# Shaping a minibinder against a Bacteroidota fructokinase

The target is a fructokinase from Bacteroidota, an enzyme that phosphorylates fructose; the sequence used here may be just one domain of it. The site is a largely helical surface, with hydrophobic patches bordered by loops, polar side chains and the N-terminal strand.

Target sequence: MLKINDEEIVILSRMFGLPTDMTEAGLALKRQYALQEVILTCGTQGSYVFHDRGISFLHTPQVEVADTVGAGDSFTAGFCASLLRGCPIPEAHARAVAVSAYVCSQHGAMPRLPEELLQDRAPELG

Starting 64-residue minibinder: FFRNIKKILKSPESKKEIERMVFSESGQFRRLLKQLLPGVSDEEINRVILSEVDSLWKLKKAAH

Folding the sequences together gives this model.
Amino acid sequence: MLKINDEEIVILSRMFGLPTDMTEAGLALKRQYALQEVILTCGTQGSYVFHDRGISFLHTPQVEVADTVGAGDSFTAGFCASLLRGCPIPEAHARAVAVSAYVCSQHGAMPRLPEELLQDRAPELG
Amino acid sequence: FFRNIKKILKSPESKKEIERMVFSESGQFRRLLKQLLPGVSDEEINRVILSEVDSLWKLKKAAH
């Protein structure tokens, strides 16, 4: 798993000669270097997850931003929590977006998460 | 949770040094993941962190 932002993908594209298009760059990065998931966050535009079955893209929710500190860590934690619960990647991506949006709307790097974000959902673990 | 991919790709560090760097920056991620999954083991968390280390190592090797 690799998590990068839109500034970092530009650095990687220059260094490795990847396409300038975000989707093509992320696919090339994953394919050429045999990476598992590649997570690309693009600020207010949205986020991508490049995975073995395709590309997941979600828009960034419009929330009242109080503090962006910890947004990247919370995104990754939400994503990984869902994967460890056995959720498919599109669901893990949606969870990451929700957790990160909540953290951005709160003051401080480590706000308490609401119960809606903490609910255990393992639909395939019967 | 790793904040400086440029630093890793430009330095001559070994995979073991990259691992130390990523783990040293993983504290907030670990705390958030435990909040989201209270029953998660440190071993499970460590495997996720090592997946990031492996990805960074693959990119670093390719940069040569």

At the outset, the binder's first helix lies against target Glu8, Leu12 and Met15. Its second follows the target helix running from Asp73 to Arg85 and reaches the loop bearing Met110 and Leu113. Its third meets the target's N-terminus, Phe16 and Tyr33.

All structures and effects on binding come from a structure prediction model, so they are presumably reasonable estimates rather than measurements. Each variant mutates the current lead, initially the starting design, and is compared with it.

## 1. F1W/I5H

F1W/I5H leaves predicted binding about the same. Binder Trp1 keeps phenylalanine's contact with target Thr76, reaches target Met1 and Lys3, and forms a backbone hydrogen bond to Asp73. Binder His5 trades packing against target Glu8 and Leu12 for contact with Ile4 and hydrogen bonds to Glu8 and the Lys3 backbone. With no net gain, the starting design remains the current lead.

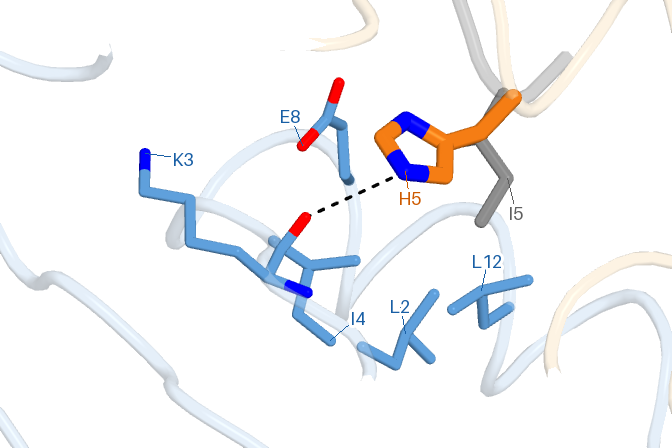
I5H near target Lys3, Ile4, Glu8 and Leu12, with the old side chain gray, the new one orange and target residues blue. Only one of the repeated predictions is pictured each time, with dashes for its possible hydrogen bonds; some don't hold up in repeat predictions, and the text doesn't count them.

## 2. L32F/E52R

With L32F/E52R, computed binding holds steady, and neither mutation is kept. In the binder's second helix, Leu32 touches target Asp73 and Ser74, whereas the larger Phe32 also reaches Val103, Met110, Pro111 and Leu113. Binder Arg52 rests against target Met1, giving up glutamate's contact with Leu2 and hydrogen bond to the Lys3 backbone. A gain at one position may offset a loss at the other.

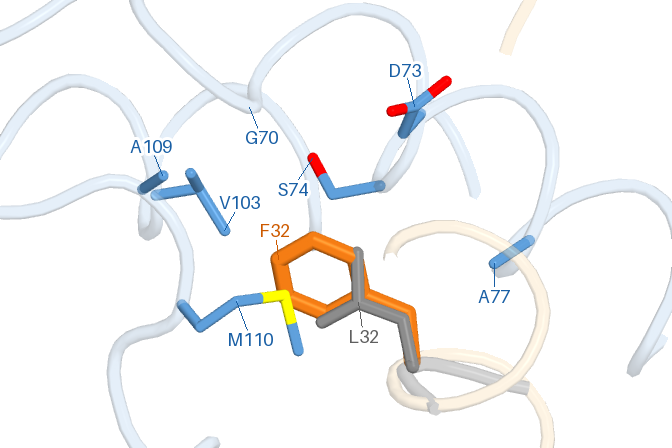
L32F among target Asp73, Ser74, Val103 and Met110.

## 3. F1M/L32F

The modelled interface improves with F1M/L32F, which becomes the current lead. Binder Phe32 again spans from target Asp73 and Ser74 to Val103 and the Met110 loop. Binder Met1 loses phenylalanine's contact with target Thr76 and only grazes the surface. The ring at position 32 plausibly fills space that leucine leaves open, although its effect is not separated from that of F1M.

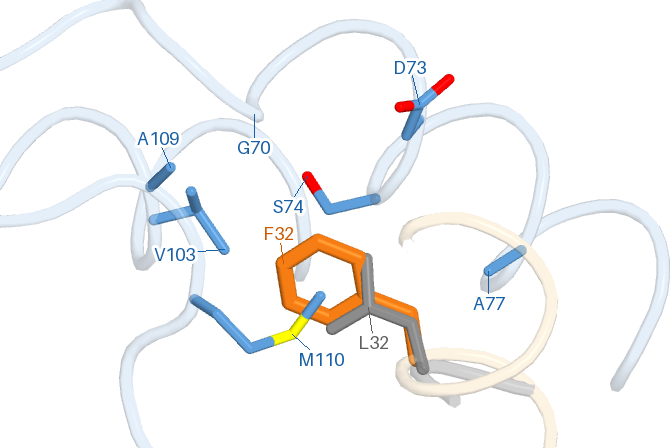
L32F beside target Gly70, Asp73, Ser74, Val103 and Met110.

## 4. F2M/L59R

Predicted binding is far weaker with F2M/L59R, and the pair is discarded. The binder cannot be placed reliably, so its new contacts are unknown. In the current lead, binder Phe2 only brushes target Asp73, while Leu59, in the third helix, sits against target Phe16 and Tyr33. Forcing a charge into that aromatic patch is a likely cause, but F2M may contribute.

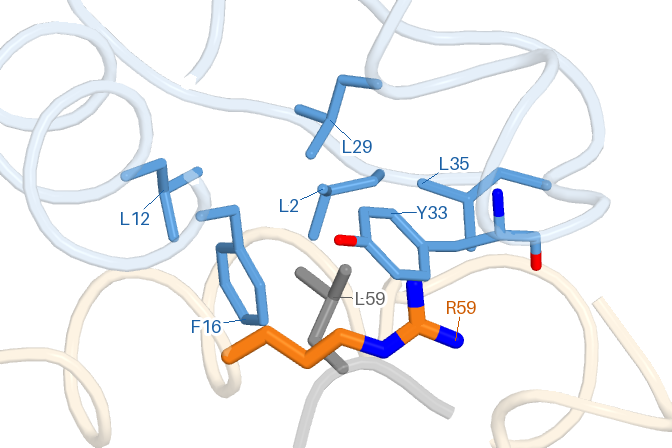
L59R laid onto the earlier design's pose, near target Phe16, Leu29, Tyr33 and Leu35.

## 5. E25G/E52T

Computed binding goes up with E25G/E52T, and both mutations join the current lead. Binder Glu25, in the second helix, has no stable target contact, and glycine there only skims target Asp73. Binder Thr52 exchanges glutamate's packing against target Leu2 for a hydrogen bond to the target Met1 backbone. Elsewhere, binder Phe2, Leu9 and Phe29 gain contacts with target Leu2, Phe16 and Asp73, respectively. The new bond may help, as may removing negative charge near Asp73.

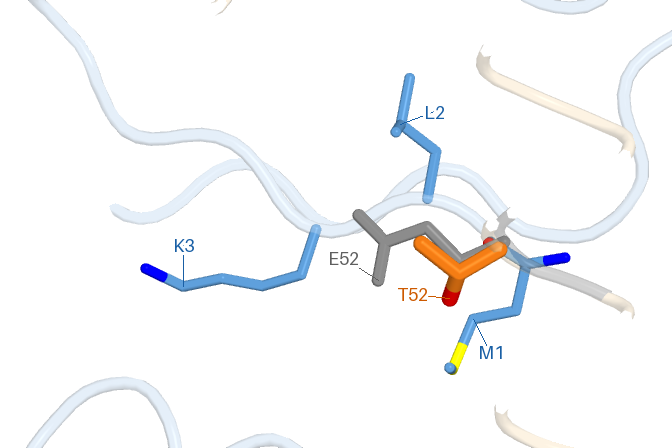
E52T next to target Met1, Leu2 and Lys3.

## 6. K6R/V48I

K6R/V48I makes little difference to predicted binding and is not retained. Binder Arg6 touches target Ile11 as lysine does, and binder Ile48 preserves valine's contact with target Cys80. Binder Ile5 also reaches target Ile11. Both mutations conserve side-chain character, which probably explains the even result.

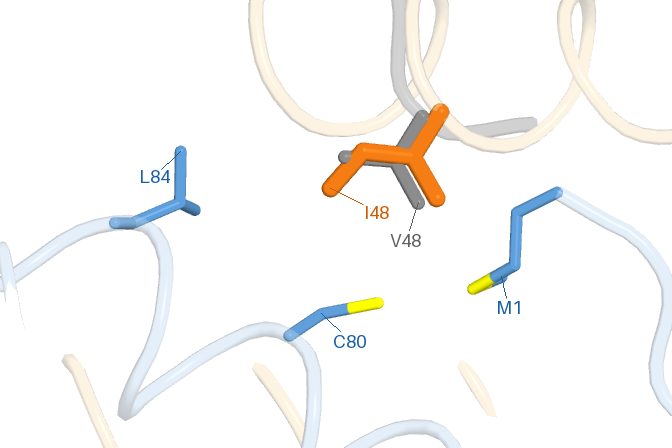
V48I near target Met1, Cys80 and Leu84.

## 7. Q28H/S51Q

The modelled interface is no better or worse with Q28H/S51Q, so the current lead stands. Binder His28 takes over glutamine's contacts with target Asp73 and Met110. In the third helix, binder Gln51 loses serine's hydrogen bonds to target Gln36 and the Met1 backbone. Those bonds appear dispensable here, unless other changes compensate.

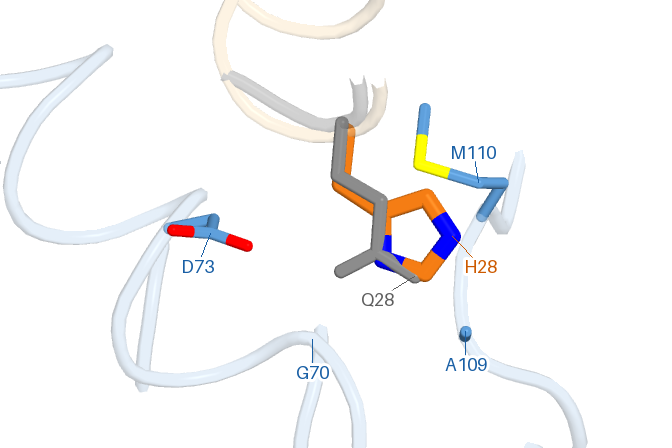
Q28H beside target Gly70, Asp73, Ala109 and Met110.

## 8. Q35R/L37D

For Q35R/L37D, computed binding stays level, and the pair is set aside. Binder Arg35 hydrogen-bonds to the backbone of target Met110 and Pro111, whereas glutamine bonds to that of Leu113. In the following loop, binder Asp37 replaces leucine's packing against target Ala81, Leu84 and Arg85 with a salt bridge to Arg85. Charge pairing may roughly repay the lost hydrophobic contact.

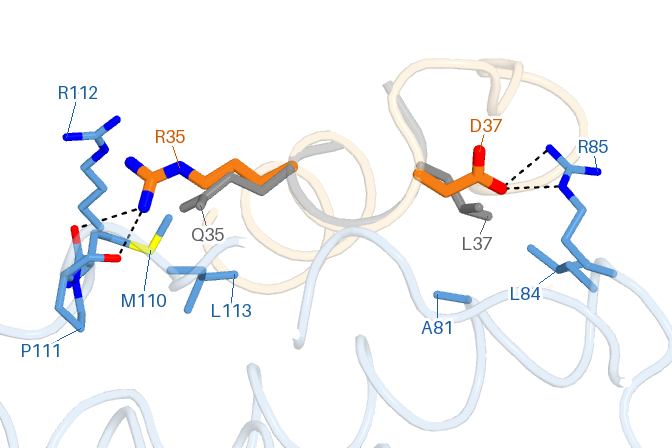
Q35R/L37D with target Leu84, Arg85, Met110, Pro111 and Leu113.

## 9. S11T/Q28R

Predicted binding is essentially unchanged by S11T/Q28R, and neither mutation carries forward. Binder position 11, in a loop, makes no lasting target contact as either residue. Binder Arg28 still touches target Asp73 and Met110 and adds a salt bridge to Asp73, while binder Phe29 loses touch with that aspartate. The cost of stripping water from both charges may cancel the bridge's benefit.

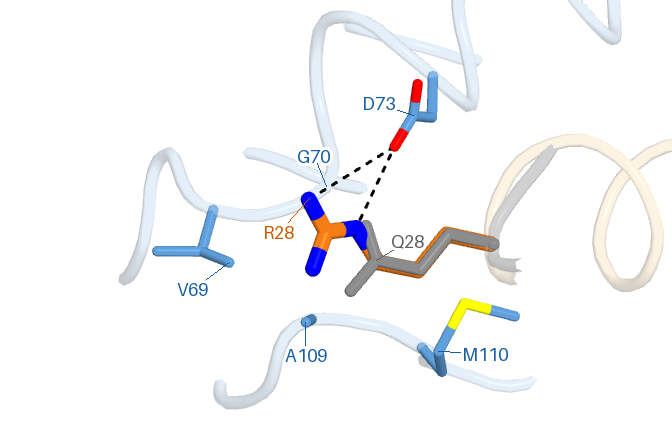
Q28R near target Gly70, Asp73 and Met110.

## 10. K6H/A63F

K6H/A63F brings no appreciable change in computed binding, leaving the current lead in place. Binder His6 maintains the contact with target Ile11. At the end of the third helix, binder Phe63 touches target Met15 as well as alanine's partner, Phe16. A ring so near the chain's end may be too exposed or mobile to add much.

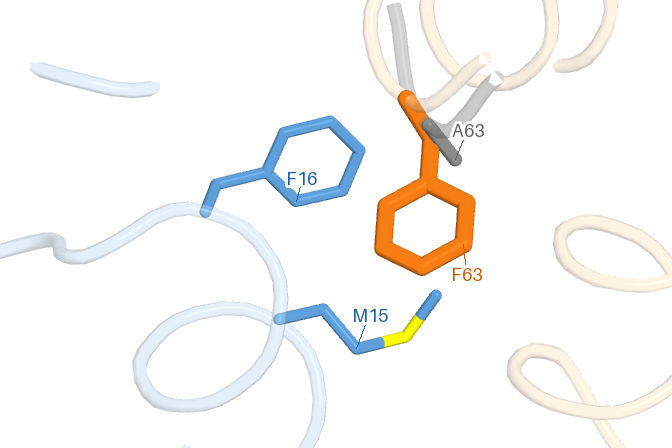
A63F beside target Met15 and Phe16.

## 11. Q35R/L37F

With Q35R/L37F, the modelled interface deteriorates sharply, and the variant is dropped. No dependable arrangement of the complex emerges. Because Q35R is tolerated in variant 8, suspicion falls on binder Phe37 or on the combination. A rigid ring may not fit beside target Ala81, Leu84 and Arg85, where leucine and aspartate are both accommodated.

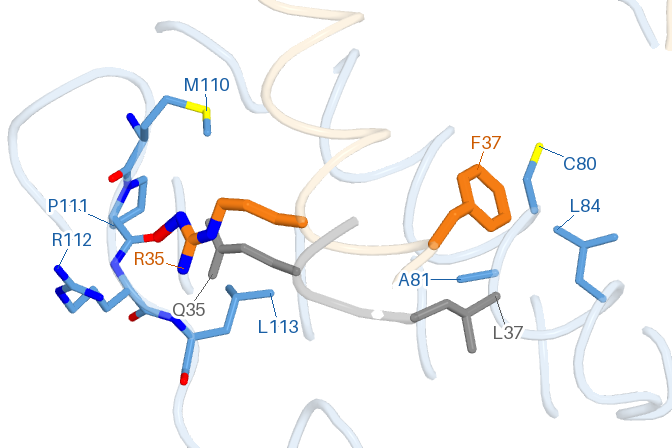
Q35R/L37F with target Ala81, Leu84, Met110 and Leu113.

## 12. F2S/I5L

Predicted binding is weaker with F2S/I5L, which is not kept. Binder Ser2 hydrogen-bonds to the target Lys3 backbone but gives up phenylalanine's packing against target Leu2. Binder Leu5 retains isoleucine's partners, target Glu8 and Leu12, while binder Leu9 loses target Phe16. Reduced hydrophobic contact is a reasonable explanation, though either mutation could be responsible.

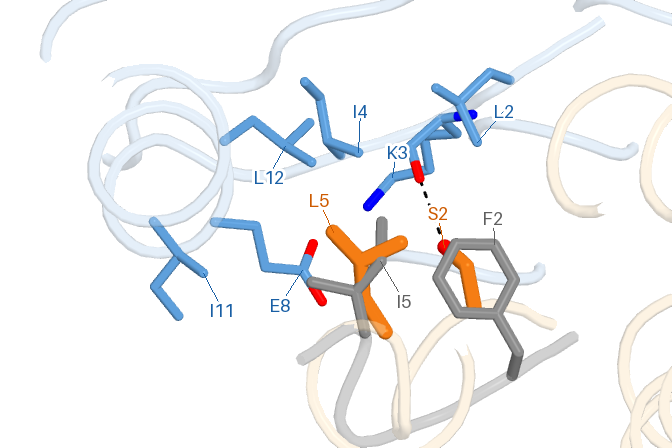
F2S/I5L near target Leu2, Lys3, Glu8 and Leu12.

## 13. L33M/Q35I

L33M/Q35I leaves computed binding much as it is, and the current lead stays. Binder Met33 keeps leucine's contacts with target Cys80 and Ala81 but swaps Leu84 for Ala77. Binder Ile35 still touches target Leu113, without glutamine's hydrogen bond. Nearby, binder Phe32 gains target Ala77 and loses Pro111 and Leu113. The nonpolar packing seems to rearrange at little cost.

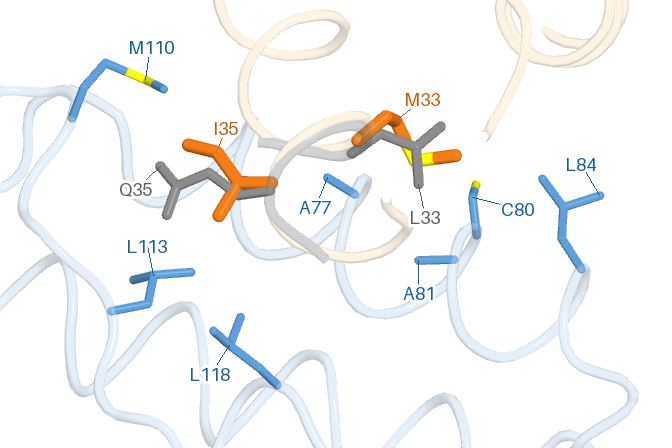
L33M/Q35I among target Ala77, Cys80, Ala81 and Leu113.

## 14. F29L/L36I

The F29L/L36I variant is predicted to bind about as tightly as the current lead and does not replace it. Binder Leu29 keeps target Thr76 and Ala77 but loses the ring's contacts with Asp73 and Cys80. Binder Ile36 gains target Leu118 and loses a backbone hydrogen bond to Arg85. Binder Phe32 and Leu33 now touch target Ala77, perhaps compensating for their smaller neighbour.

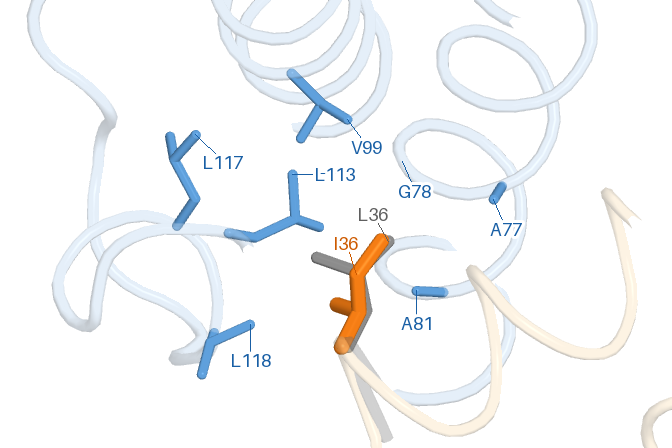
L36I near target Ala77, Ala81, Leu113 and Leu118.

## 15. R31P/S55W

Computed binding goes down steeply with R31P/S55W, and both mutations are discarded. Binder Pro31 still touches target Met110, but proline lacks an amide hydrogen and may distort the second helix. Binder Trp55 keeps target Leu2 and reaches Leu35, yet loses serine's hydrogen bond to the target Met1 backbone. Binder Phe2 and Leu56 also lose target Leu2, suggesting crowding. Either mutation could account for the decline.

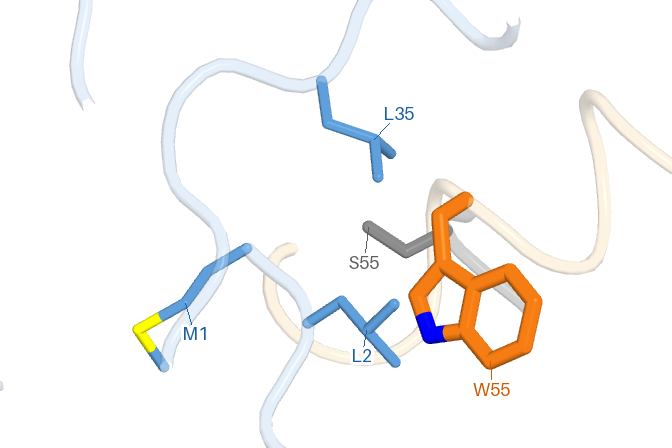
S55W beside target Met1, Leu2 and Leu35.

## 16. F29A/F32L

The F29A/F32L variant is predicted to bind much more weakly and is rejected. Binder Ala29 retains only target Asp73, losing Thr76, Ala77 and Cys80. Binder Leu32 gains target Ala77 but no longer reaches Gly70, Val103, Pro111 or Leu113. Shrinking both side chains probably leaves this region underfilled, although their separate shares are unknown.

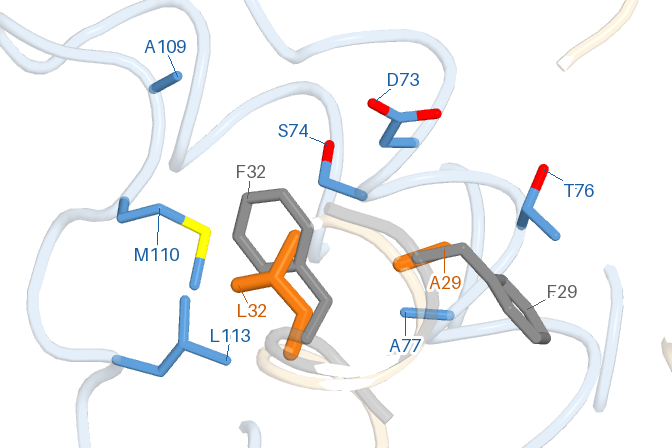
F29A/F32L among target Asp73, Thr76, Ala77, Met110 and Leu113.

## 17. S55M/L56W

The modelled interface deteriorates greatly with S55M/L56W, so the current lead stands. Binder Met55 touches target Met1, Leu2, Leu35 and Gln36 but lacks serine's hydrogen bond, while binder Trp56 adds target Ile4 to leucine's contact with Leu2. Binder Leu9, Ser51 and Leu59 lose their links to target Phe16, Gln36 and Leu29, respectively. As in variant 15, extra bulk near the target's N-terminus may disturb the surrounding fit.

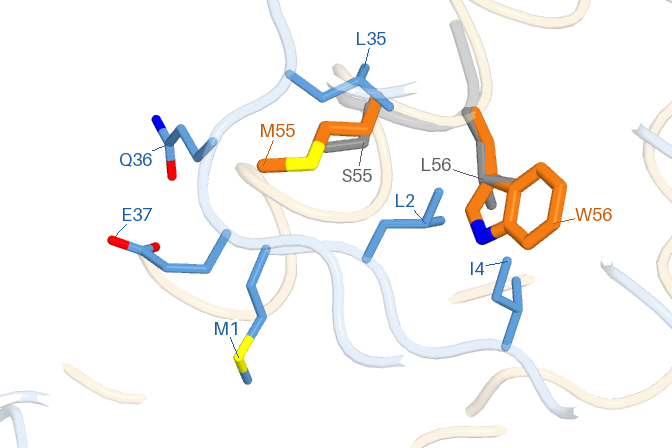
S55M/L56W near target Met1, Leu2, Ile4, Leu35 and Gln36.

## 18. Q35R/V48I

Predicted binding stays about the same with Q35R/V48I, which is not adopted. Binder Arg35 again shifts hydrogen bonding from the backbone of target Leu113 to that of Met110 and Pro111. Binder Ile48 keeps target Cys80 and adds Leu84, while binder Ser55 loses its bond to target Met1. This further tolerance of Arg35 supports the inference that L37F drives the loss in variant 11.

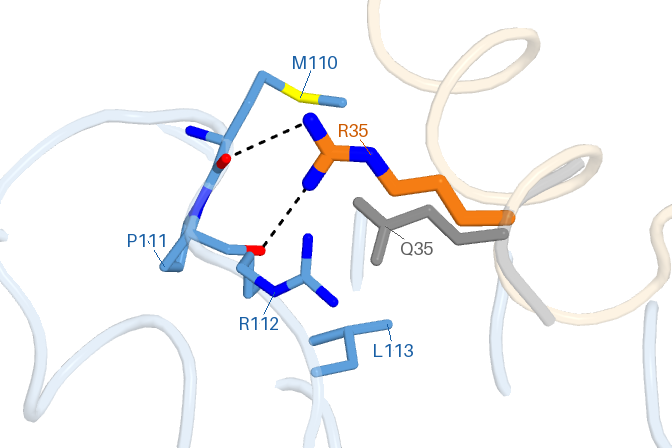
Q35R beside target Met110, Pro111, Arg112 and Leu113.

## The resulting design and what the target favors

The best design is variant 5, which carries F1M/E25G/L32F/E52T relative to the start. Its predicted binding is far stronger than that of the starting design, and its interface is modelled with confidence.

Final sequence: MFRNIKKILKSPESKKEIERMVFSGSGQFRRFLKQLLPGVSDEEINRVILSTVDSLWKLKKAAH

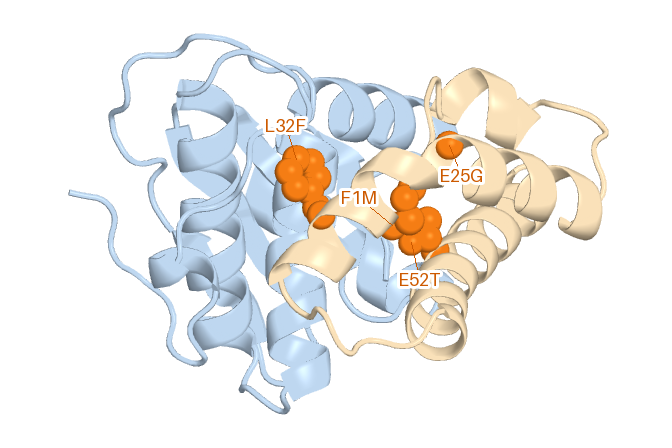
The final complex, with the target pale blue, the binder pale orange and the side chains that differ from the start as orange spheres.

The predictions favor a substantial hydrophobic face on the binder's second helix. Phenylalanine at position 32 links the target's Asp73 helix to its Met110 loop, supported by phenylalanine or leucine at 29 and leucine-like residues at 33 and 36. Binder positions 28 and 35 accept varied side chains, with no evident reward for extra polar bonds.

Along the target's N-terminus, the predictions favor small hydroxyl-bearing residues that can bond to its backbone, as binder Thr52 and Ser55 do. They also favor nonpolar residues nearby, with binder Phe2 and Leu56 covering target Leu2, and binder Leu59 against target Phe16 and Tyr33.

The binder changes to avoid appear to be shrinking 29 and 32 together, adding bulk at 55 and 56, and introducing proline at 31, an aromatic ring at 37, a charge at 59 or a small polar residue at 2. Each of these preferences is inferred from paired mutations and remains a prediction.